The target is an AsnC/Lrp ligand binding domain-containing transcription regulator from Nitrososphaerota.

Target sequence, possibly one domain of the protein: MPTAYVMIACDYGQEEQVLEELKAIDRVIEARGTEGHYDIVAEIESKTIDEINTTVSEKIRRIDGVRSTLILLAQC

Starting antibody Fv, numbered sequentially along each chain: VH: EVQLLESGGGLVQPGGSLRLSCAASGFDIGYQTMSWVRQAPGKGLEWVSAIDGKEDGIYYADSVKGRFTISRDNSKNTLYLQMNSLRAEDTAVYYCAKAMSLLLAFFFWGQGTLVTVSS VL: DIQMTQSPSSLSASVGDRVTITCRASQSIDSYLNWYQQKPGKAPKLLIYAAKKLKSGVPSRFSGSGSGTDFTLTISSLQPEDFATYYCQQSYDNTWTFGQGTKVEIK

Predicted complex (target, then binder):
């Protein structure tokens, strides 16, 4: 199954709530805080790459406090 | 650290008006789903009003519709509840809450401010 | 509005008991059901969201189950600090209705 790592930058003070909301998304396997330009990395596994993109655009990016995302597709 | 601090509660006569404030710190209040929830003394929780973080949807419980107005001022990082035509049954502790955007669960709560409506 | 009915209104139990609280919605709310704990004089705090997901930091003795209209909060082994009132709340629509609460008293 395709896997991606999504780097997530959060608005000021939103990291804890965004992290919790990410864990509630069915296709999100794990989410962890990071340091640097991005605040969170989420591991997503789905049946297709299109489903990964839809999860990011329709769920992750709709979370209040998500400023930007970067999708890194894992190589098989 | 996220904090929500309500203020502006007090004693008011029936028919009177009062404005509650909820000062937010540790995050920017703009584009956040925020809510007021009240609890009459010795009673359960009652949702009052919410302002949607995206698209600025504004919602009221039927019991307060037409009398209460929710708003926010991003420059002051503050949520407001304007309460008009107050009734004895509006007596309660009023909580400010920040909701999770996808699940709309109230994730952060303030400590509350007491509003007493009596002659 | 979607009405939320909790049962029982109150209960007494001993430390170590299994406690079950139910919540019924007047229409299907899928899994958009949240549980809160409130201790006297304190603001509520979120325990469970999406019917069965534990908020980070909540002890594993708490669990949630159900979907549609019937939901259950379970405390597998009641502790002295679990004395509180518990509320369910639907987040399916834009009315955010709470149940009337269940007071849990320690014998």
């Amino acid at each position: 199954m395709p896997t991606a790592y999504v780097m997530i930058a959060c608005d000021y003070g939103q990291e804890e709530q965004v992290l919790e909301e990410l864990k509630a998304i069915d296709r999100v396997i794990e989410a962890r805080g990071t340091e640097g330009h991005y605040d969170i990395v989420a591991e997503i596994e789905s049946k297709t790459i299109d489903e990964i993109n839809t999860t990011v655009s329709e769920k992750i990016r709709r979370i209040d406090g998500v400023r930007s995302t970067l999708i890194l597709l894992a190589q098989c | 650290e996220v904090q929500l601090l309500e203020s502006g509660g007090g004693l008011v006569q029936p028919g009177g008006s009062l404005r509650l404030s909820c000062a937010a710190s540790g995050f920017d209040i703009g584009y956040q789903t925020m809510s007021w929830v009240r609890q009459a003394p010795g009673k359960g929780l009652e949702w009052v009003s919410a302002i949607d973080g995206k698209e600025d949807g504004i919602y009221y419980a039927d019991s307060v519709k037409g009398r209460f107005t929710i708003s926010r001022d991003n420059s002051k990082n503050t949520l407001y509840l304007q309460m008009n035509s107050l009734r004895a049954e509006d007596t309660a502790v009023y909580y400010c809450a920040k909701a999770m955007s996808l699940l709309l669960a109230f994730f952060f709560w303030g400590q509350g401010t007491l509003v007493t409506v009596s002659s | 509005d979607i009405q939320m009915t909790q049962s029982p209104s109150s209960l007494s139990a001993s430390v170590g008991d299994r406690v079950t609280i139910t919540c019924r919605a007047s229409q299907s709310i899928d899994s958009y059901l949240n549980w809160y704990q409130q201790k006297p004089g304190k603001a509520p705090k979120l325990l469970i969201y999406a019917a069965k997901k534990l908020k980070s930091g909540v002890p594993s003795r708490f669990s949630g189950s159900g979907s549609g209209t019937d939901f259950t909060l379970t405390i597998s082994s009641l502790q002295p600090e679990d004395f509180a009132t518990y509320y369910c709340q639907q987040s399916y629509d834009n009315t955010w209705t709470f149940g009337q609460g269940t007071k849990v008293e320690i014998k």

Every structure and binding outcome here comes from computational prediction, with nothing measured.

## Candidate 1: heavy-chain 100

Once heavy-chain M100→H is introduced, the antibody is predicted to become a much weaker binder. In the starting design, which is the first baseline, this CDR-H3 methionine lies against the helical target residues E20 and E21. The histidine variant cannot be placed reliably on the target, so its contacts are unknown. A flexible methionine probably follows this surface better than a rigid, polar ring does. The baseline keeps M100.

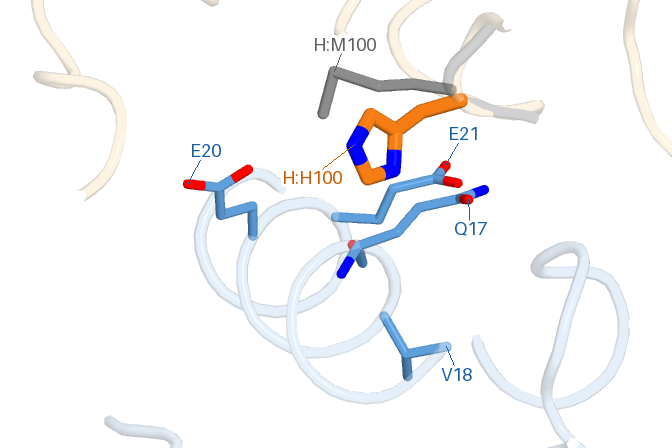
Heavy-chain M100→H near target Q17, V18, E20 and E21, with the old side chain gray, the new one orange and target residues blue. Here and below, any dashes link polar atoms that lie close in one sampled model; the description keeps to bonds found in a majority of the models.

## Candidate 2: heavy-chain 28

The heavy-chain D28→E variant's predicted affinity stays about level with the baseline. D28, in CDR-H1, only grazes target Y12 and Q14, and the glutamate grazes Y12 alone. Heavy-chain F108 also loses contact with target E16. Lengthening a peripheral side chain while keeping its charge seems to matter little, and the change is not kept.

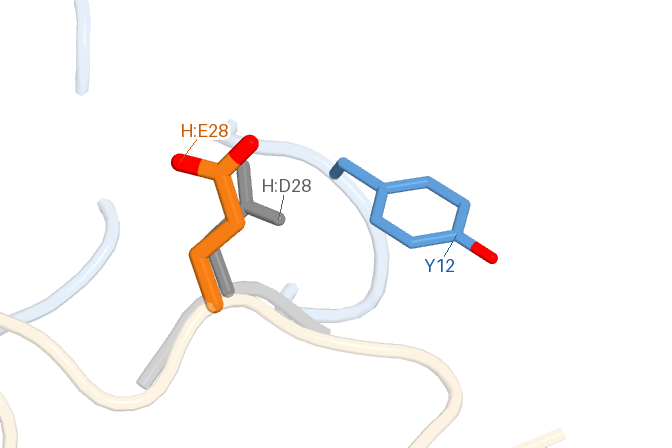
Heavy-chain D28→E beside target Y12.

## Candidate 3: heavy-chain 33 and light-chain 49

The pairing of heavy-chain T33→S with light-chain Y49→R falls far below the baseline in predicted binding. T33, in CDR-H1, hydrogen-bonds to target D64 through both backbone and side chain. Y49, a framework residue, hydrogen-bonds to target E20 and rests against E20 and A24.

The variant has no dependable bound structure. Serine keeps the hydroxyl but lacks the methyl that may orient it, while arginine offers a charge suited to E20 but gives up the flat ring. Either could be responsible, and both are dropped.

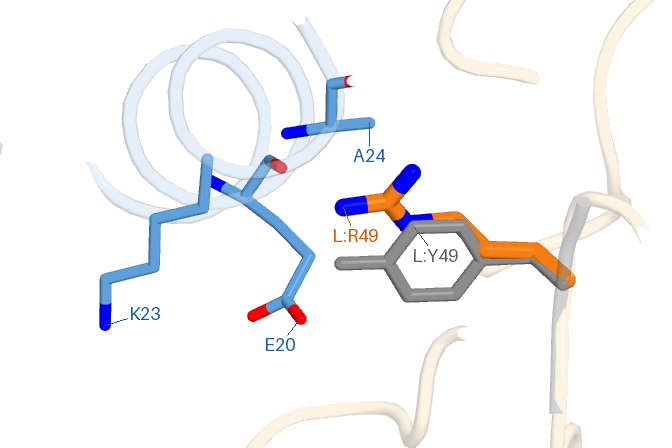
Light-chain Y49→R near target E20, K23 and A24, with the variant superimposed on the earlier design's pose.

## Candidate 4: heavy-chain 32 and 52

Predicted binding improves after heavy-chain Q32→T and D52→R. In CDR-H1, Q32 only brushes target Q14, D64 and G65, whereas the shorter threonine hydrogen-bonds to Q14. Position 52, in CDR-H2, has no persistent target contact with either side chain.

Nearby, heavy-chain K54 gains a hydrogen bond to the backbone of target I63, contact with that residue, and a bond from its own backbone to target D64. The heavy-chain F108 contact with target E16 disappears. The new threonine bond may help, as may replacing a negative charge with a positive one in a loop that approaches D64, but the effects cannot be separated. Both changes enter the baseline.

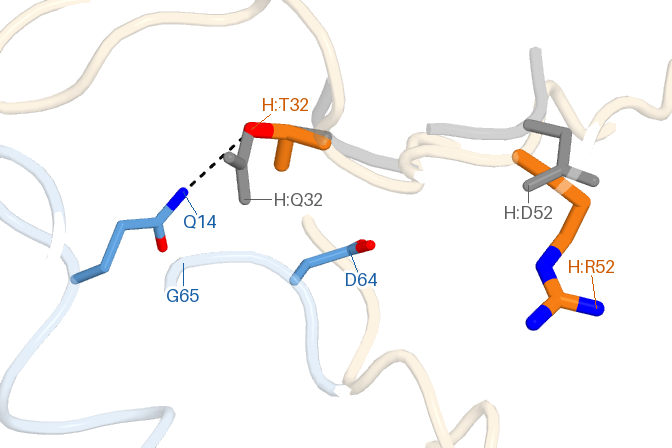
Heavy-chain Q32→T and D52→R with target Q14, D64 and G65.

## Candidate 5: heavy-chain 32 and 54

With heavy-chain T32→N and K54→R, we expect weaker binding than the baseline's. T32 supplies the bond to target Q14. K54 hydrogen-bonds to the backbone of target R61, I63 and V66 and lies along R62, I63 and D64, where a helix gives way to a loop.

The variant's binding mode is too uncertain to read. Lysine's compact ammonium group can serve several backbone carbonyls at once, a geometry that flat guanidinium may not reproduce. Asparagine might equally miss Q14. Neither change is kept.

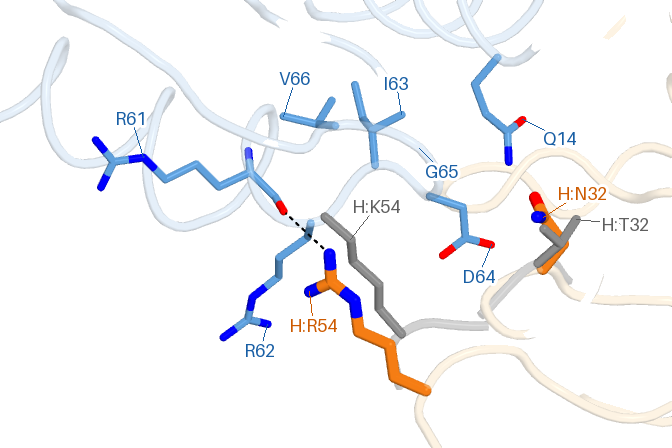
Heavy-chain K54→R and T32→N with target Q14 and the stretch from R61 to V66.

## Candidate 6: heavy-chain 99 and 102

Under heavy-chain A99→S and L102→W, predicted affinity moves downward. These CDR-H3 residues hydrogen-bond through their backbones, A99 to target Q17 and L102 to target E21. The leucine side chain also nestles against target I25, K59 and I63.

No trustworthy complex emerges for the variant. Tryptophan may be too large for the leucine's mostly hydrophobic site, or serine's polarity may unsettle the loop. The baseline is unchanged.

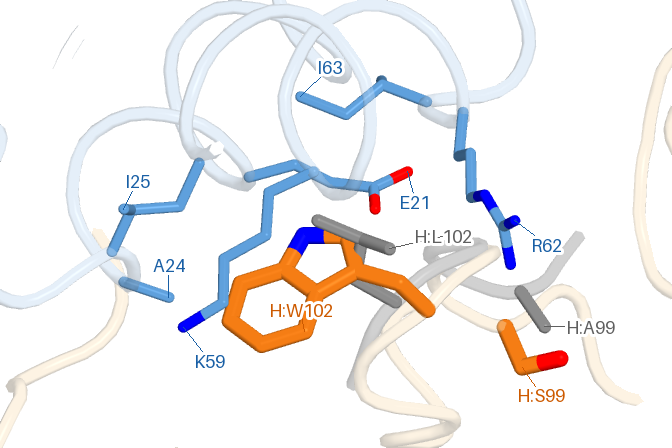
Heavy-chain L102→W and A99→S with target E21, A24, I25, K59, R62 and I63.

## Candidate 7: heavy-chain 26 and light-chain 49

Once heavy-chain G26→D and light-chain Y49→F are introduced, the antibody is modelled as neither a tighter nor a weaker binder. G26, in CDR-H1, skims target Y12 and G13, and the aspartate adds a hydrogen bond to Y12. Phenylalanine loses the tyrosine's hydrogen bonds to target E20 but still covers E20 and A24.

The ring may matter more than its hydroxyl, or a gain at one site may offset a loss at the other. Neither change is carried forward.

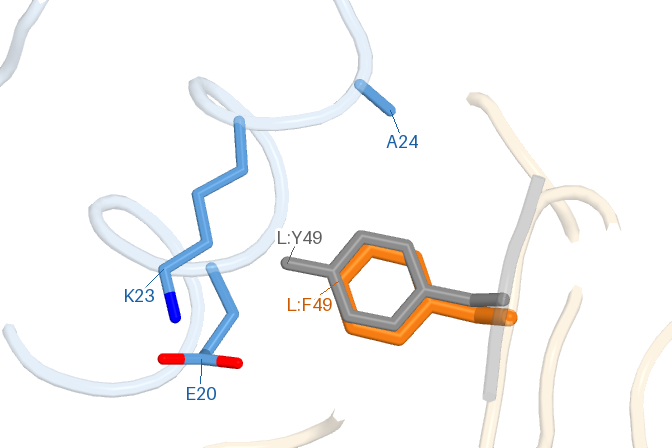
Light-chain Y49→F beside target E20, K23 and A24.

## Candidate 8: heavy-chain 28 and 33

The predicted affinity of the heavy-chain D28→Y and T33→Y variant sinks far below the baseline. D28 has only marginal contact with target Y12 and Q14, while T33 bonds directly to target D64. The prediction does not settle on a bound arrangement. A bulky ring at 33 could plausibly crowd D64, though the tyrosine at 28 may contribute too. Both are discarded.

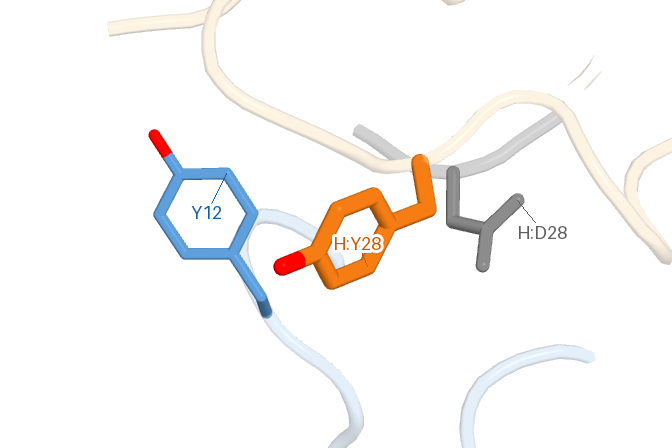
Heavy-chain D28→Y beside target Y12.

## Candidate 9: light-chain 30

Light-chain D30→G roughly matches the baseline in predicted binding. This CDR-L1 position makes no lasting contact with the target before or after, so removing its charge appears to have little bearing on the interface. The baseline keeps D30.

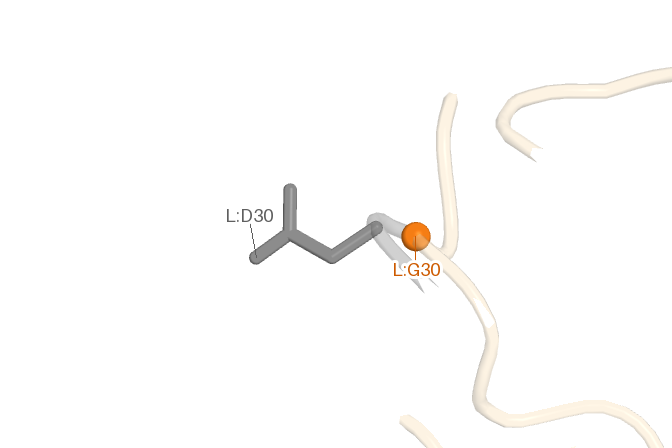
Light-chain D30→G, with no target residue near enough to draw.

## Candidate 10: heavy-chain 33

Predicted binding deteriorates sharply after heavy-chain T33→I. The variant cannot be positioned with confidence, and this time the loss belongs to position 33 alone. Isoleucine keeps threonine's branched shape but is larger and has no hydroxyl to offer target D64.

Serine and tyrosine also appear in much poorer candidates, although each comes with a second change. The likeliest reading is that D64 favors a hydroxyl at threonine's reach, perhaps with the methyl holding it in place. T33 stays.

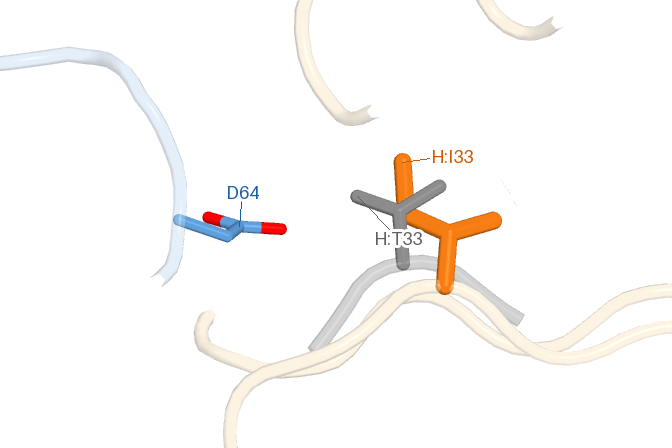
Heavy-chain T33→I beside target D64.

## Candidate 11: heavy-chain 31

For heavy-chain Y31→G, we expect stronger binding than the baseline's. Tyrosine and glycine alike make only glancing contact with target D64, and heavy-chain S101 loses its contact with target I63, so the contacts do not explain the gain. Glycine may let CDR-H1 settle more easily next to T32 and T33, but that is conjecture. G31 joins the baseline.

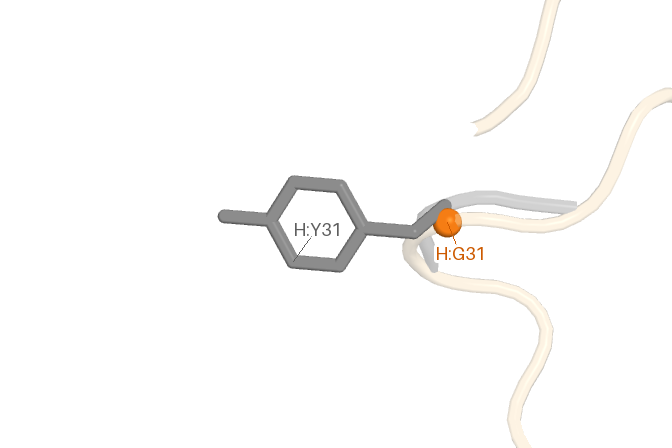
Heavy-chain Y31→G, with no target residue near enough to draw.

## Candidate 12: heavy-chain 28 and 53

Under heavy-chain D28→G and G53→L, predicted affinity drops steeply. Position 28 still just reaches target Y12 and Q14, while position 53, in CDR-H2, loses its slight contact with target D64.

The larger losses lie elsewhere. Heavy-chain T32 no longer bonds to target Q14, and heavy-chain K54 loses its bond to the target R61 backbone and its packing against I63. Leucine may displace the neighboring lysine, and glycine at 28 may loosen CDR-H1. Neither change is kept.

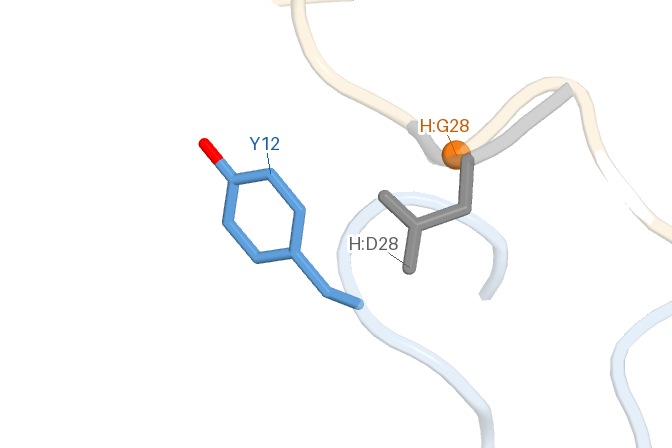
Heavy-chain D28→G beside target Y12.

## Candidate 13: heavy-chain 53

Once heavy-chain G53→N is introduced, the antibody is predicted to become a weaker binder. Asparagine grazes target D64 much as glycine does. However, heavy-chain K54 loses its bonds to the backbone of target R61 and I63, and heavy-chain T32 loses its bond to target Q14.

These losses resemble those in the leucine candidate, now from a single change. Glycine probably provides the space or backbone shape that lets its neighbors reach the target, and it stays.

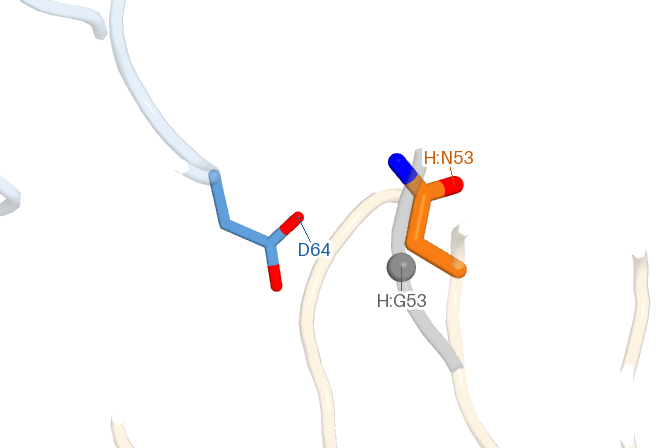
Heavy-chain G53→N beside target D64.

## Candidate 14: heavy-chain 101

The heavy-chain S101→L variant's predicted affinity falls far below the baseline. This CDR-H3 serine links two parts of the target, bonding to helical E21 through its backbone and side chain and also to the backbone of loop residue D64.

The leucine variant yields no credible bound structure. It probably both removes a needed hydroxyl and overfills a narrow polar site. S101 is retained.

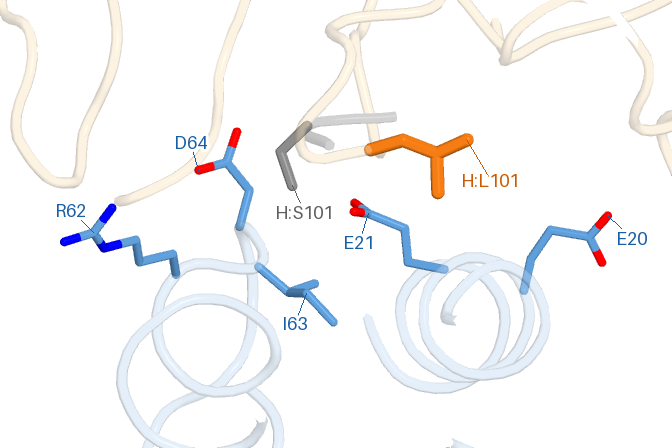
Heavy-chain S101→L among target E20, E21, R62, I63 and D64.

## Candidate 15: heavy-chain 26 and 54

Heavy-chain G26→L with K54→A underperforms the baseline in predicted binding. Leucine at 26, like glycine, only skims target Y12 and G13. Alanine at 54 keeps none of the lysine's contacts with target R61, R62, I63, D64 and V66.

Heavy-chain T32 also loses target Q14, and heavy-chain M100 loses target Q17, although heavy-chain F108 regains target E16. Removing the lysine is the more obvious explanation, but it is not tested alone. Both changes are dropped.

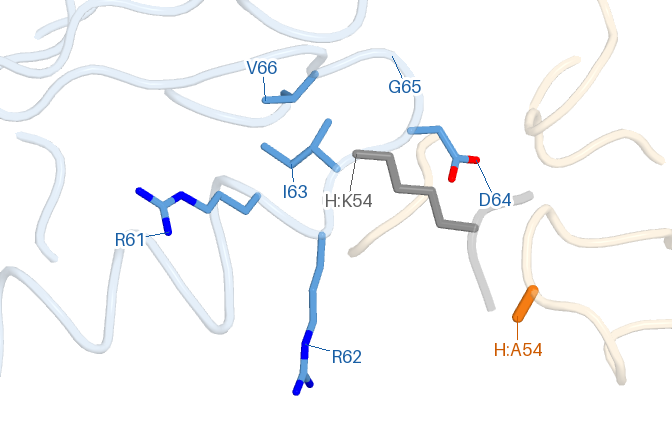
Heavy-chain K54→A with target R61 through V66.

## Candidate 16: heavy-chain 99

Predicted binding improves after heavy-chain A99→V. Both residues make the same backbone hydrogen bond to target Q17, so no new contact accounts for the gain. Valine's branched, nonpolar side chain may support CDR-H3 from within the antibody. That would be compatible with the poorer serine candidate, although that one also carries heavy-chain L102→W. V99 is kept.

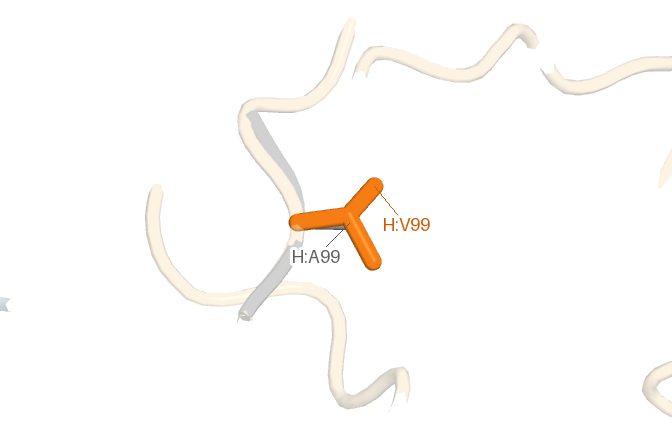
Heavy-chain A99→V, with no target residue near enough to draw.

## What the predictions favor

Candidate 16 is the best design overall, carrying heavy-chain Y31→G, Q32→T, D52→R and A99→V. Its predicted binding is far better than the starting design's, and its modelled interface is moderately confident.

Final sequence: VH: EVQLLESGGGLVQPGGSLRLSCAASGFDIGGTTMSWVRQAPGKGLEWVSAIRGKEDGIYYADSVKGRFTISRDNSKNTLYLQMNSLRAEDTAVYYCAKVMSLLLAFFFWGQGTLVTVSS VL: DIQMTQSPSSLSASVGDRVTITCRASQSIDSYLNWYQQKPGKAPKLLIYAAKKLKSGVPSRFSGSGSGTDFTLTISSLQPEDFATYYCQQSYDNTWTFGQGTKVEIK

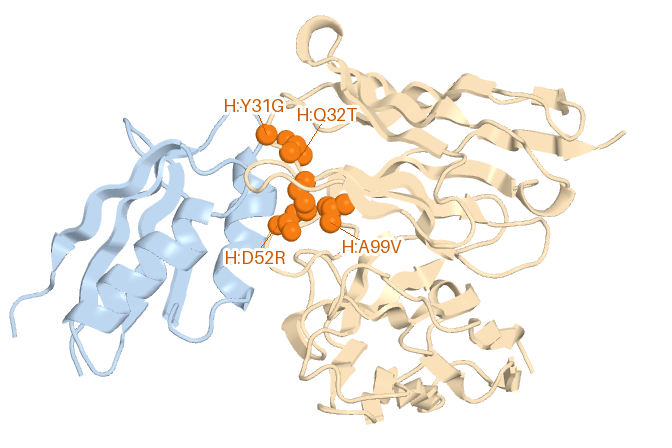
The final complex, with the target pale blue, the antibody pale orange and side chains that differ from the start as orange spheres.

The predictions favor a binder that spans the target helix from Q14 to A24 and the stretch from R61 to V66. Small hydroxyl side chains suit the acidic residues there, with heavy-chain T33 meeting target D64 and heavy-chain S101 bridging target E21 and the D64 backbone. Heavy-chain T32 adds a bond to target Q14. The exposed backbone of target R61, I63 and V66 appears to suit a lysine, heavy-chain K54, with glycine before it. The adjacent heavy-chain E55 forms a salt bridge with target R62, though it is never varied.

Along the helix, the modelled interface uses flexible or moderately sized nonpolar side chains, with heavy-chain M100 over target Q17, E20 and E21 and heavy-chain L102 against target I25 and I63. An aromatic ring at light-chain 49 covers target E20 and A24. Heavy-chain F27, K98, L103 and F107 and light-chain S56 also make contact, but their preferences are untested.

The clearest things to avoid are large hydrophobic replacements at heavy-chain 33 or 101, histidine at 100 and added bulk at 53. Glycine at heavy-chain 31 and valine at 99 are favored without forming new contacts, so the residues that shape the binding loops deserve as much attention as those that touch the target.